The target is flavin reductase: MCEALARLFQMDASLGLPPKMTVSFATDEAATKRDAFRRAMRGLASGVCIVAAGYAEHRAGIVATSVSSFSLSPPTLLVCVAHRSSLSPALRRFCHFSVNILRASQADLADRFSGQTGTEGSKRFAAGDWITLVTGAPVLVDALASIDCDVDEIIDRHTHSIVLGRVAAVRADEGGDALGHRLGSYFRIGDNGDQKGSA

The starting binder is a nanobody, numbered sequentially along its chain: QVQLVETGGGLVQAGGSLRLSCAASGNIKNIRPMGWFRQAPGKQRELVAAISRYGFKNYADSVKGRFTISRDNTKGSVYLQMNSLKPEDTAVYYCAAGAVGEDVPPSEYWGRGTQVTVSS

Folding the sequences together gives this model.
Amino acid sequence: MCEALARLFQMDASLGLPPKMTVSFATDEAATKRDAFRRAMRGLASGVCIVAAGYAEHRAGIVATSVSSFSLSPPTLLVCVAHRSSLSPALRRFCHFSVNILRASQADLADRFSGQTGTEGSKRFAAGDWITLVTGAPVLVDALASIDCDVDEIIDRHTHSIVLGRVAAVRADEGGDALGHRLGSYFRIGDNGDQKGSA
Amino acid sequence: QVQLVETGGGLVQAGGSLRLSCAASGNIKNIRPMGWFRQAPGKQRELVAAISRYGFKNYADSVKGRFTISRDNTKGSVYLQMNSLKPEDTAVYYCAAGAVGEDVPPSEYWGRGTQVTVSS
């Protein structure tokens, strides 16, 4: 896909046509496209989750905004996980994970699991209350909702895996604001339909 | 319904070897890690070894270097090769699905167990 634009620019220059607005194809095309893609994706508002797997000192968890519902029959979700993430080997070792949808009040927990607090590995789990449901994955008690999954499939592509999770159990509380992420910042996602009952 | 059937137990002299097999049926066995637990008389059931369908292996410290777990993903069968057996290895050995650690709650996917007896 990116190569087609590079070739078009080269053809125009080689045919002696007047230069039009040009895109740098030869040296920076991949970097330019990557940066443009990154900037565009910052505008996509996303819910913030902690994805967790493992047992005892082998627990791993990351912040993720790439969680999506995939199927209802059977209940299945997906998440994208970087190959370099400590979660990646845990998914393959334990074949389970949880998706913990965070409350607006849990930004500090998200920072802890983002890998930038200096807390590493299973010590991240010292914050928050963690239980198990069906698969043995660590489940956050006070999340807005938690989805306990068996790993259905791991599909490796480029720098990431698409991880399909078959839902084994769900724990959800009624109501409350979710933690969102957009433009590099956290924000509160409220119930937009609750204006009749607000106050 | 998941069914787990162990075979291969028996009586063996110290220093000897046994190979346990677990045949599993049902879809959940193909998703979750499988493994072996053992229970000696008067003791709590403990993890011996576990293996994921991706080949990740976990062993109790007391059996590392002596026992080897393996899995045939085509059959969904799990094997435990037990070498250099000691009298302390005497126990009932249970195959289990979903059992990946010492604190994992009892699984509804347990086999009936097979006796291993190591004589001195």

All structures and outcomes here are computed predictions rather than measurements, and real binding may differ.

What does F56->R + N58->R do to the nanobody's CDR2, where both original residues lie against target R93 and N58 also hydrogen-bonds to it?

The pair is predicted to weaken binding, so the starting design remains the running best. The mutant cannot be placed reliably on the target, perhaps because R93 repels the added positive charges.

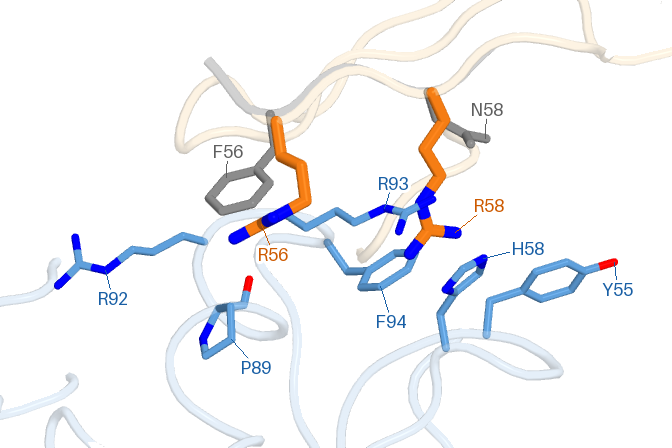
F56->R + N58->R is overlaid on the earlier pose near target R92, R93 and F94, with old side chains gray, new ones orange and target residues blue. Throughout, dashed lines are the polar contacts of just the one model drawn; the discussion ignores those that don't recur across predictions.

In CDR2, S52 hydrogen-bonds to the backbone of target R92 and, like F56, rests against target R93. How does S52->T + F56->D fare?

It is predicted to be deleterious, and no dependable pose emerges. Although aspartate could pair with arginine, it may be a poor replacement for a flat ring, and threonine's extra methyl may crowd the backbone hydrogen bond.

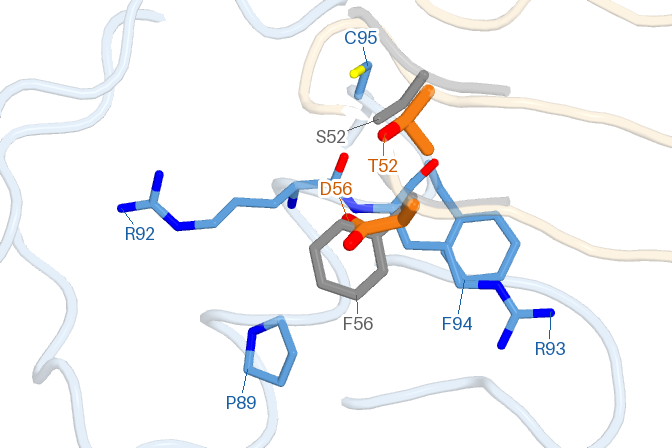
S52->T + F56->D is laid onto the earlier pose beside target R92 and R93.

Binder R53 hydrogen-bonds to the target backbone at V151 and D152, its neighbor Y54 contacts target R92, C95 and I154, and E102 in CDR3 grazes target Y55. What follows from R53->K + Y54->F + E102->R?

This mutant is predicted to be beneficial and becomes the running best. K53 keeps the backbone bonds, F54 keeps tyrosine's contacts and adds target V151, and R102 has no consistent partner. Dropping the hydroxyl may suit the largely nonpolar patch around the ring, though no substitution can be credited alone.

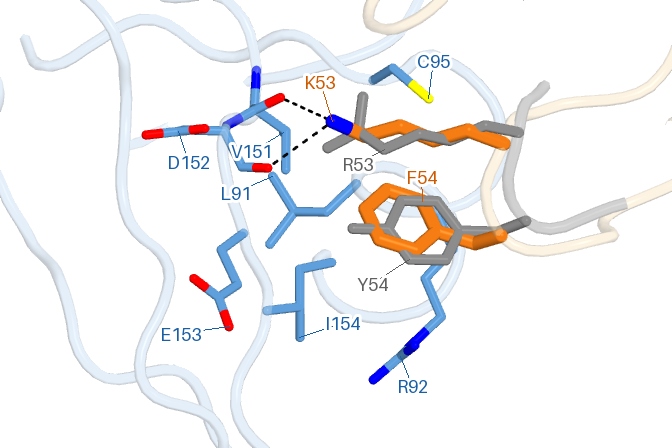
Y54->F and R53->K appear with target R92, C95, V151, D152 and I154.

What happens with S52->V + F54->M, which replaces the serine bonded to the backbone of target R92 and the ring lying against target R92, C95, V151 and I154?

Binding is predicted to weaken greatly, and the binder's placement becomes uncertain. Valine cannot make serine's side-chain hydrogen bond, and flexible methionine probably fits the patch less well than a rigid ring.

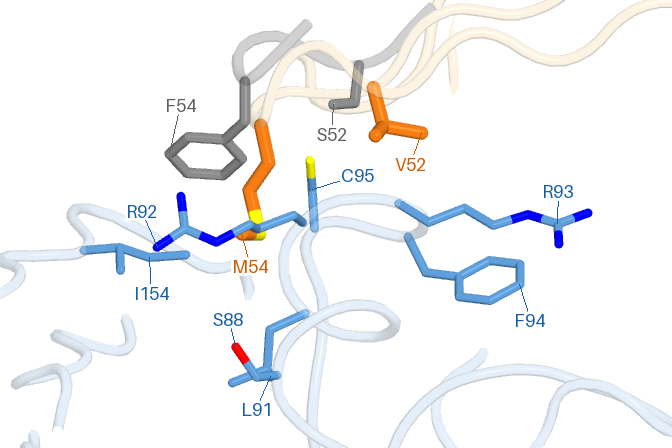
S52->V + F54->M is overlaid on the earlier pose near target R92, C95 and I154.

Binder F54 occupies the patch around target V151 and I154, while F56 leans on target R93. Where does F54->Y + F56->L lead?

The prediction is strongly deleterious, with no trustworthy pose. Tyrosine at position 54 is compatible with the starting interface, so suspicion falls on losing the ring at 56, although the restored hydroxyl may also contribute.

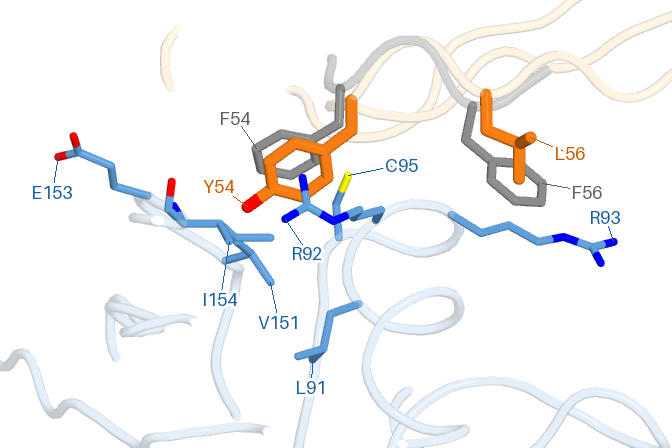
F54->Y + F56->L is laid onto the earlier pose with target R92, R93, V151 and I154.

Binder K53 bonds to the backbone of target V151 and D152, while in CDR3, V100 contacts target F94 and G101 brushes target Y55. What is expected of K53->W + V100->I + G101->Y?

It is predicted to weaken binding sharply, and the new contacts cannot be assigned. Each substitution adds bulk, so crowding is plausible, as is a cost from losing lysine's hydrogen bonds.

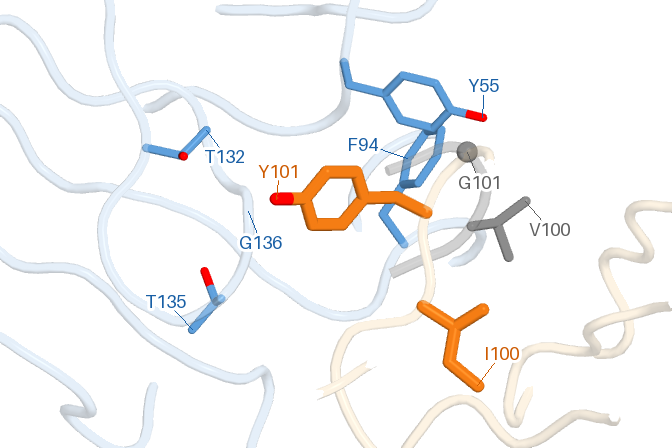
G101->Y and V100->I are shown near target Y55, F94 and T135.

In CDR1, R32 forms a salt bridge with target D150. How does R32->K + G101->L, which also replaces the glycine skimming target Y55, compare with the running best?

This pair is predicted to be deleterious. Yet K32 keeps the salt bridge, L101 reaches target R93 and F94, and binder R102 settles against target Y55. The contacts do not explain the result, a reminder that touching more of the target need not help.

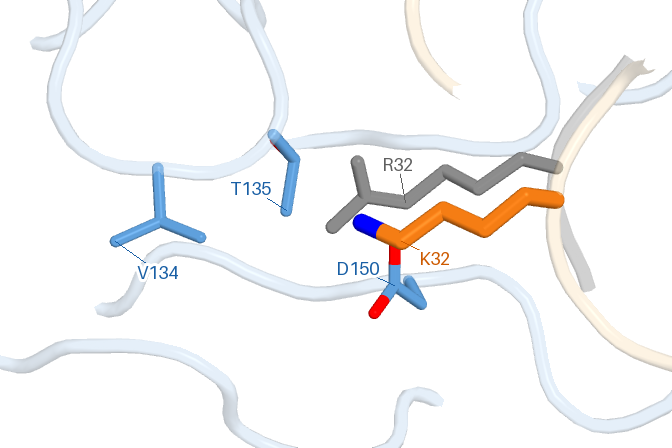
R32->K is shown with target V134, T135 and D150.

What comes of K53->Y + F56->D, given that the lysine bonds to the target backbone at V151 and D152 and the phenylalanine lies along target R93?

A large loss of binding is predicted, and the mutant finds no reliable position. Tyrosine may be unable to reproduce lysine's backbone bonds, while aspartate offers R93 little surface to rest on.

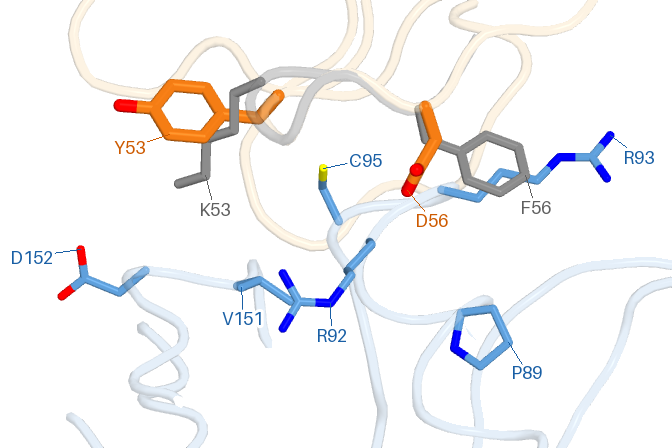
K53->Y + F56->D is overlaid on the earlier pose near target R93, V151 and D152.

Binder S52 and F54 both meet target R92, the serine through a hydrogen bond and the ring as part of its wider patch. What does S52->P + F54->L do?

It is predicted to be highly deleterious, leaving the pose unresolved. Proline removes the hydroxyl and may distort CDR2, and leucine probably covers the patch less fully than phenylalanine.

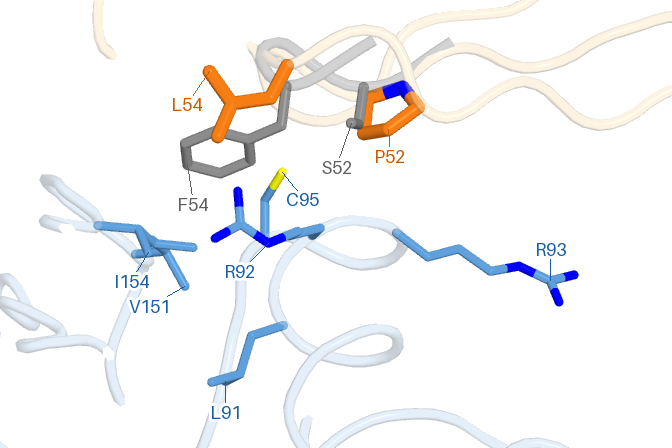
S52->P + F54->L is laid onto the earlier pose beside target R92, C95 and I154.

In CDR1, P33 sits against target F94 and C95. What results from P33->Y + F54->G + G101->F, which also alters the ring beside target I154 and the glycine near target Y55?

Predicted binding is much weaker, with no clear placement. Glycine gives up all side-chain packing at position 54, and rings added in other loops seem unable to make up for it and may themselves clash.

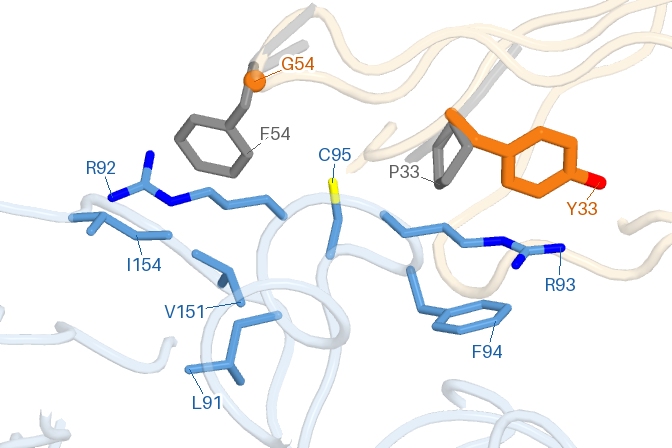
F54->G and P33->Y are overlaid on the earlier pose with target F94, C95, V151 and I154.

How does the binder respond to I31->T + K53->S, where I31 in CDR1 touches target D150 and K53 bonds to the adjoining target backbone at V151 and D152?

The substitutions are predicted to be strongly deleterious, and the interface is left undefined. Serine is probably too short to reach the strand as lysine does, and threonine offers less packing surface than isoleucine.

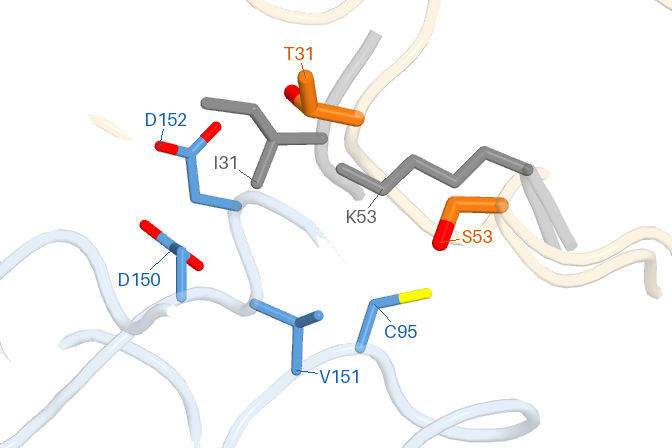
I31->T + K53->S is laid onto the earlier pose near target D150, V151 and D152.

Within CDR3, V100 rests on target F94, while P105 makes no lasting contact. What is the effect of V100->R + P105->E?

The mutant is predicted to strengthen binding and takes over as the running best. The pose shifts: R100 lies against target T135 and forms a salt bridge with target D150, binder D103 pairs with target R93, and E105 has no regular partner. Binder R32 loses its own bridge to D150, and P33 leaves target F94 and C95. The new charge pairs in CDR3 plausibly outweigh the losses in CDR1, though the two substitutions are not tested separately.

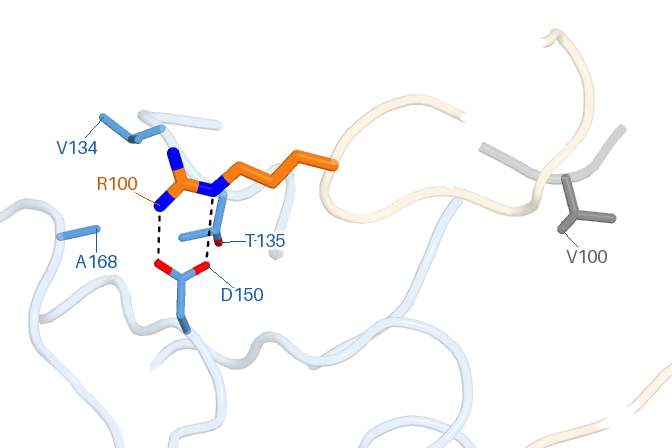
V100->R is shown near target T135 and D150, with the old binder laid onto the new pose.

Target R93 now meets both the ring of binder F56 and the charge of binder D103. What does F56->Q + D103->T bring?

It is predicted to weaken binding severely. No convincing pose remains, probably because neutral polar side chains replace both the aromatic surface and the negative charge that hold R93.

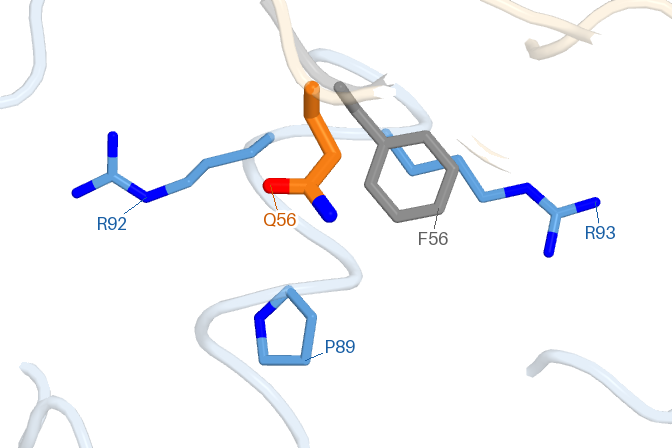
F56->Q appears beside target P89, R92 and R93.

In the shifted pose, binder K53 only brushes target C95, V151 and D152, G101 skims target F94, H96 and T135, and D103 pairs with target R93. How does K53->S + G101->F + D103->N turn out?

This combination is predicted to be very deleterious, and its contacts are uncertain. Asparagine keeps aspartate's shape but lacks the charge for a salt bridge, and a ring at 101 may not fit. Shortening K53 could add to the cost.

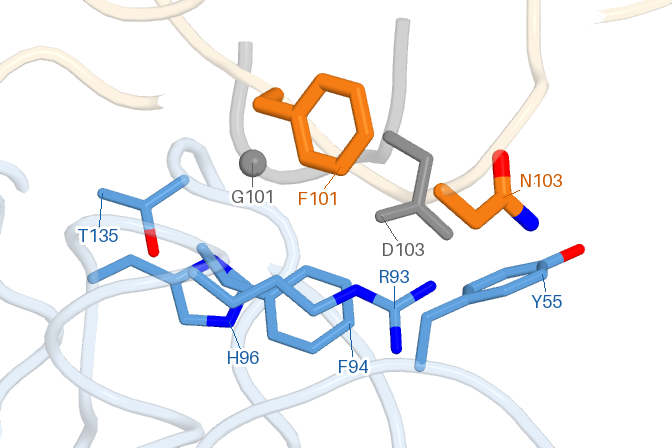
G101->F and D103->N are drawn with target R93, F94, H96 and T135.

Neither N58 in CDR2 nor S107 in CDR3 consistently touches the target in the running best. What does N58->E + S107->A do?

The pair is predicted to be beneficial and is carried forward. E58 makes only glancing contact with target R93, and A107 has no stable partner. The contacts explain little, but attraction between glutamate and R93 would fit the opposite outcome of the earlier mutant carrying arginine at 58.

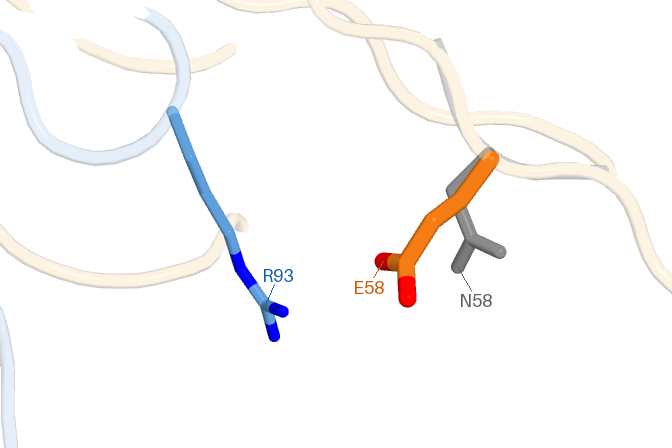
N58->E is shown with target R93.

What is the outcome of F56->S + G98->L, which replaces the ring against target R93 and a CDR3 glycine with no regular target contact?

Binding is predicted to be far weaker. S56 touches target R92 and R93 and L98 finds no partner, while binder D103 loses its salt bridge to R93 and F54 loses a contact with target E153. The ring may help position R93 for that bridge, or leucine may reshape CDR3.

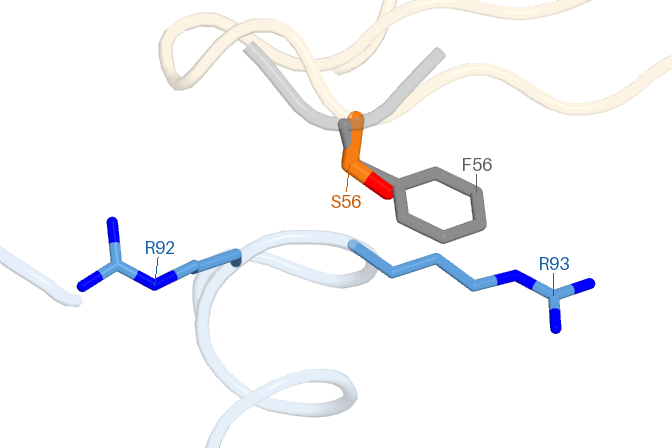
F56->S appears with target R92 and R93.

P33 in CDR1 and V104 and E108 in CDR3 all lack persistent target contacts in the current pose. How does P33->T + V104->I + E108->D fare?

It is predicted to be deleterious. Of the new residues, only I104 engages the target, at R93. Binder R32 gains contact with target C95 and hydrogen bonds to the target backbone at F94 and T135, while F54 loses target E153. These mixed changes offer no clear explanation.

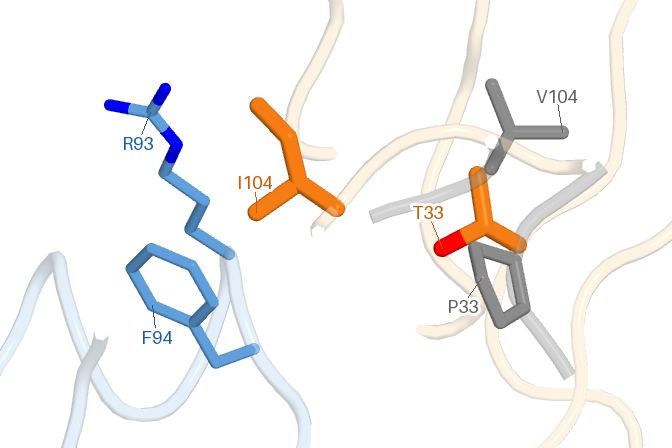
V104->I and P33->T are shown near target R93 and F94, with the old binder laid onto the new pose.

The best design overall, predicted to bind far better than the start, carries R53->K + Y54->F + N58->E + V100->R + E102->R + P105->E + S107->A: QVQLVETGGGLVQAGGSLRLSCAASGNIKNIRPMGWFRQAPGKQRELVAAISKFGFKEYADSVKGRFTISRDNTKGSVYLQMNSLKPEDTAVYYCAAGARGRDVEPAEYWGRGTQVTVSS

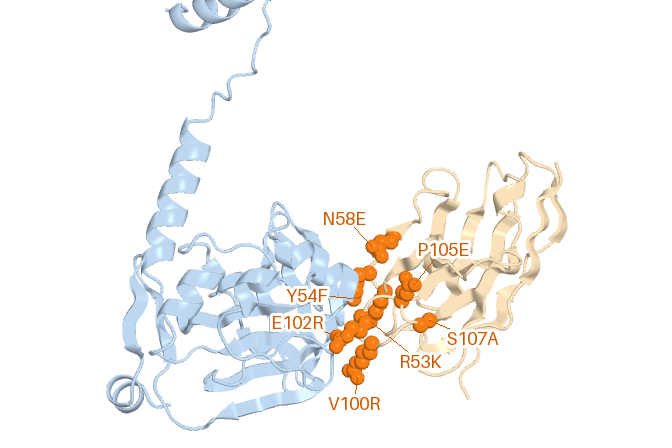
The final complex shows the target in pale blue and the binder in pale orange, with side chains that differ from the start as orange spheres.

The predictions favor a binder that holds this target through CDR2 and CDR3, an interface modelled with confidence in the best design. In CDR2 they favor a small serine at 52 to hydrogen-bond to the backbone of target R92, phenylalanine at 54 against target R92, C95, V151, E153 and I154, and another phenylalanine at 56 against target R93. In CDR3 they favor complementary charges, with R100 pairing with target D150 and D103 with target R93, while R102 lies against target Y55 and hydrogen-bonds to the backbone of target G136. Lysine at 53 and glutamate at 58 appear to suit the margins.

The predictions disfavor replacing S52 or either CDR2 phenylalanine, neutralizing D103, putting an aromatic residue or serine at 53, and adding bulk at 101. Because every mutant combines substitutions, these preferences are inferred from patterns across mutants and are not established for any single position.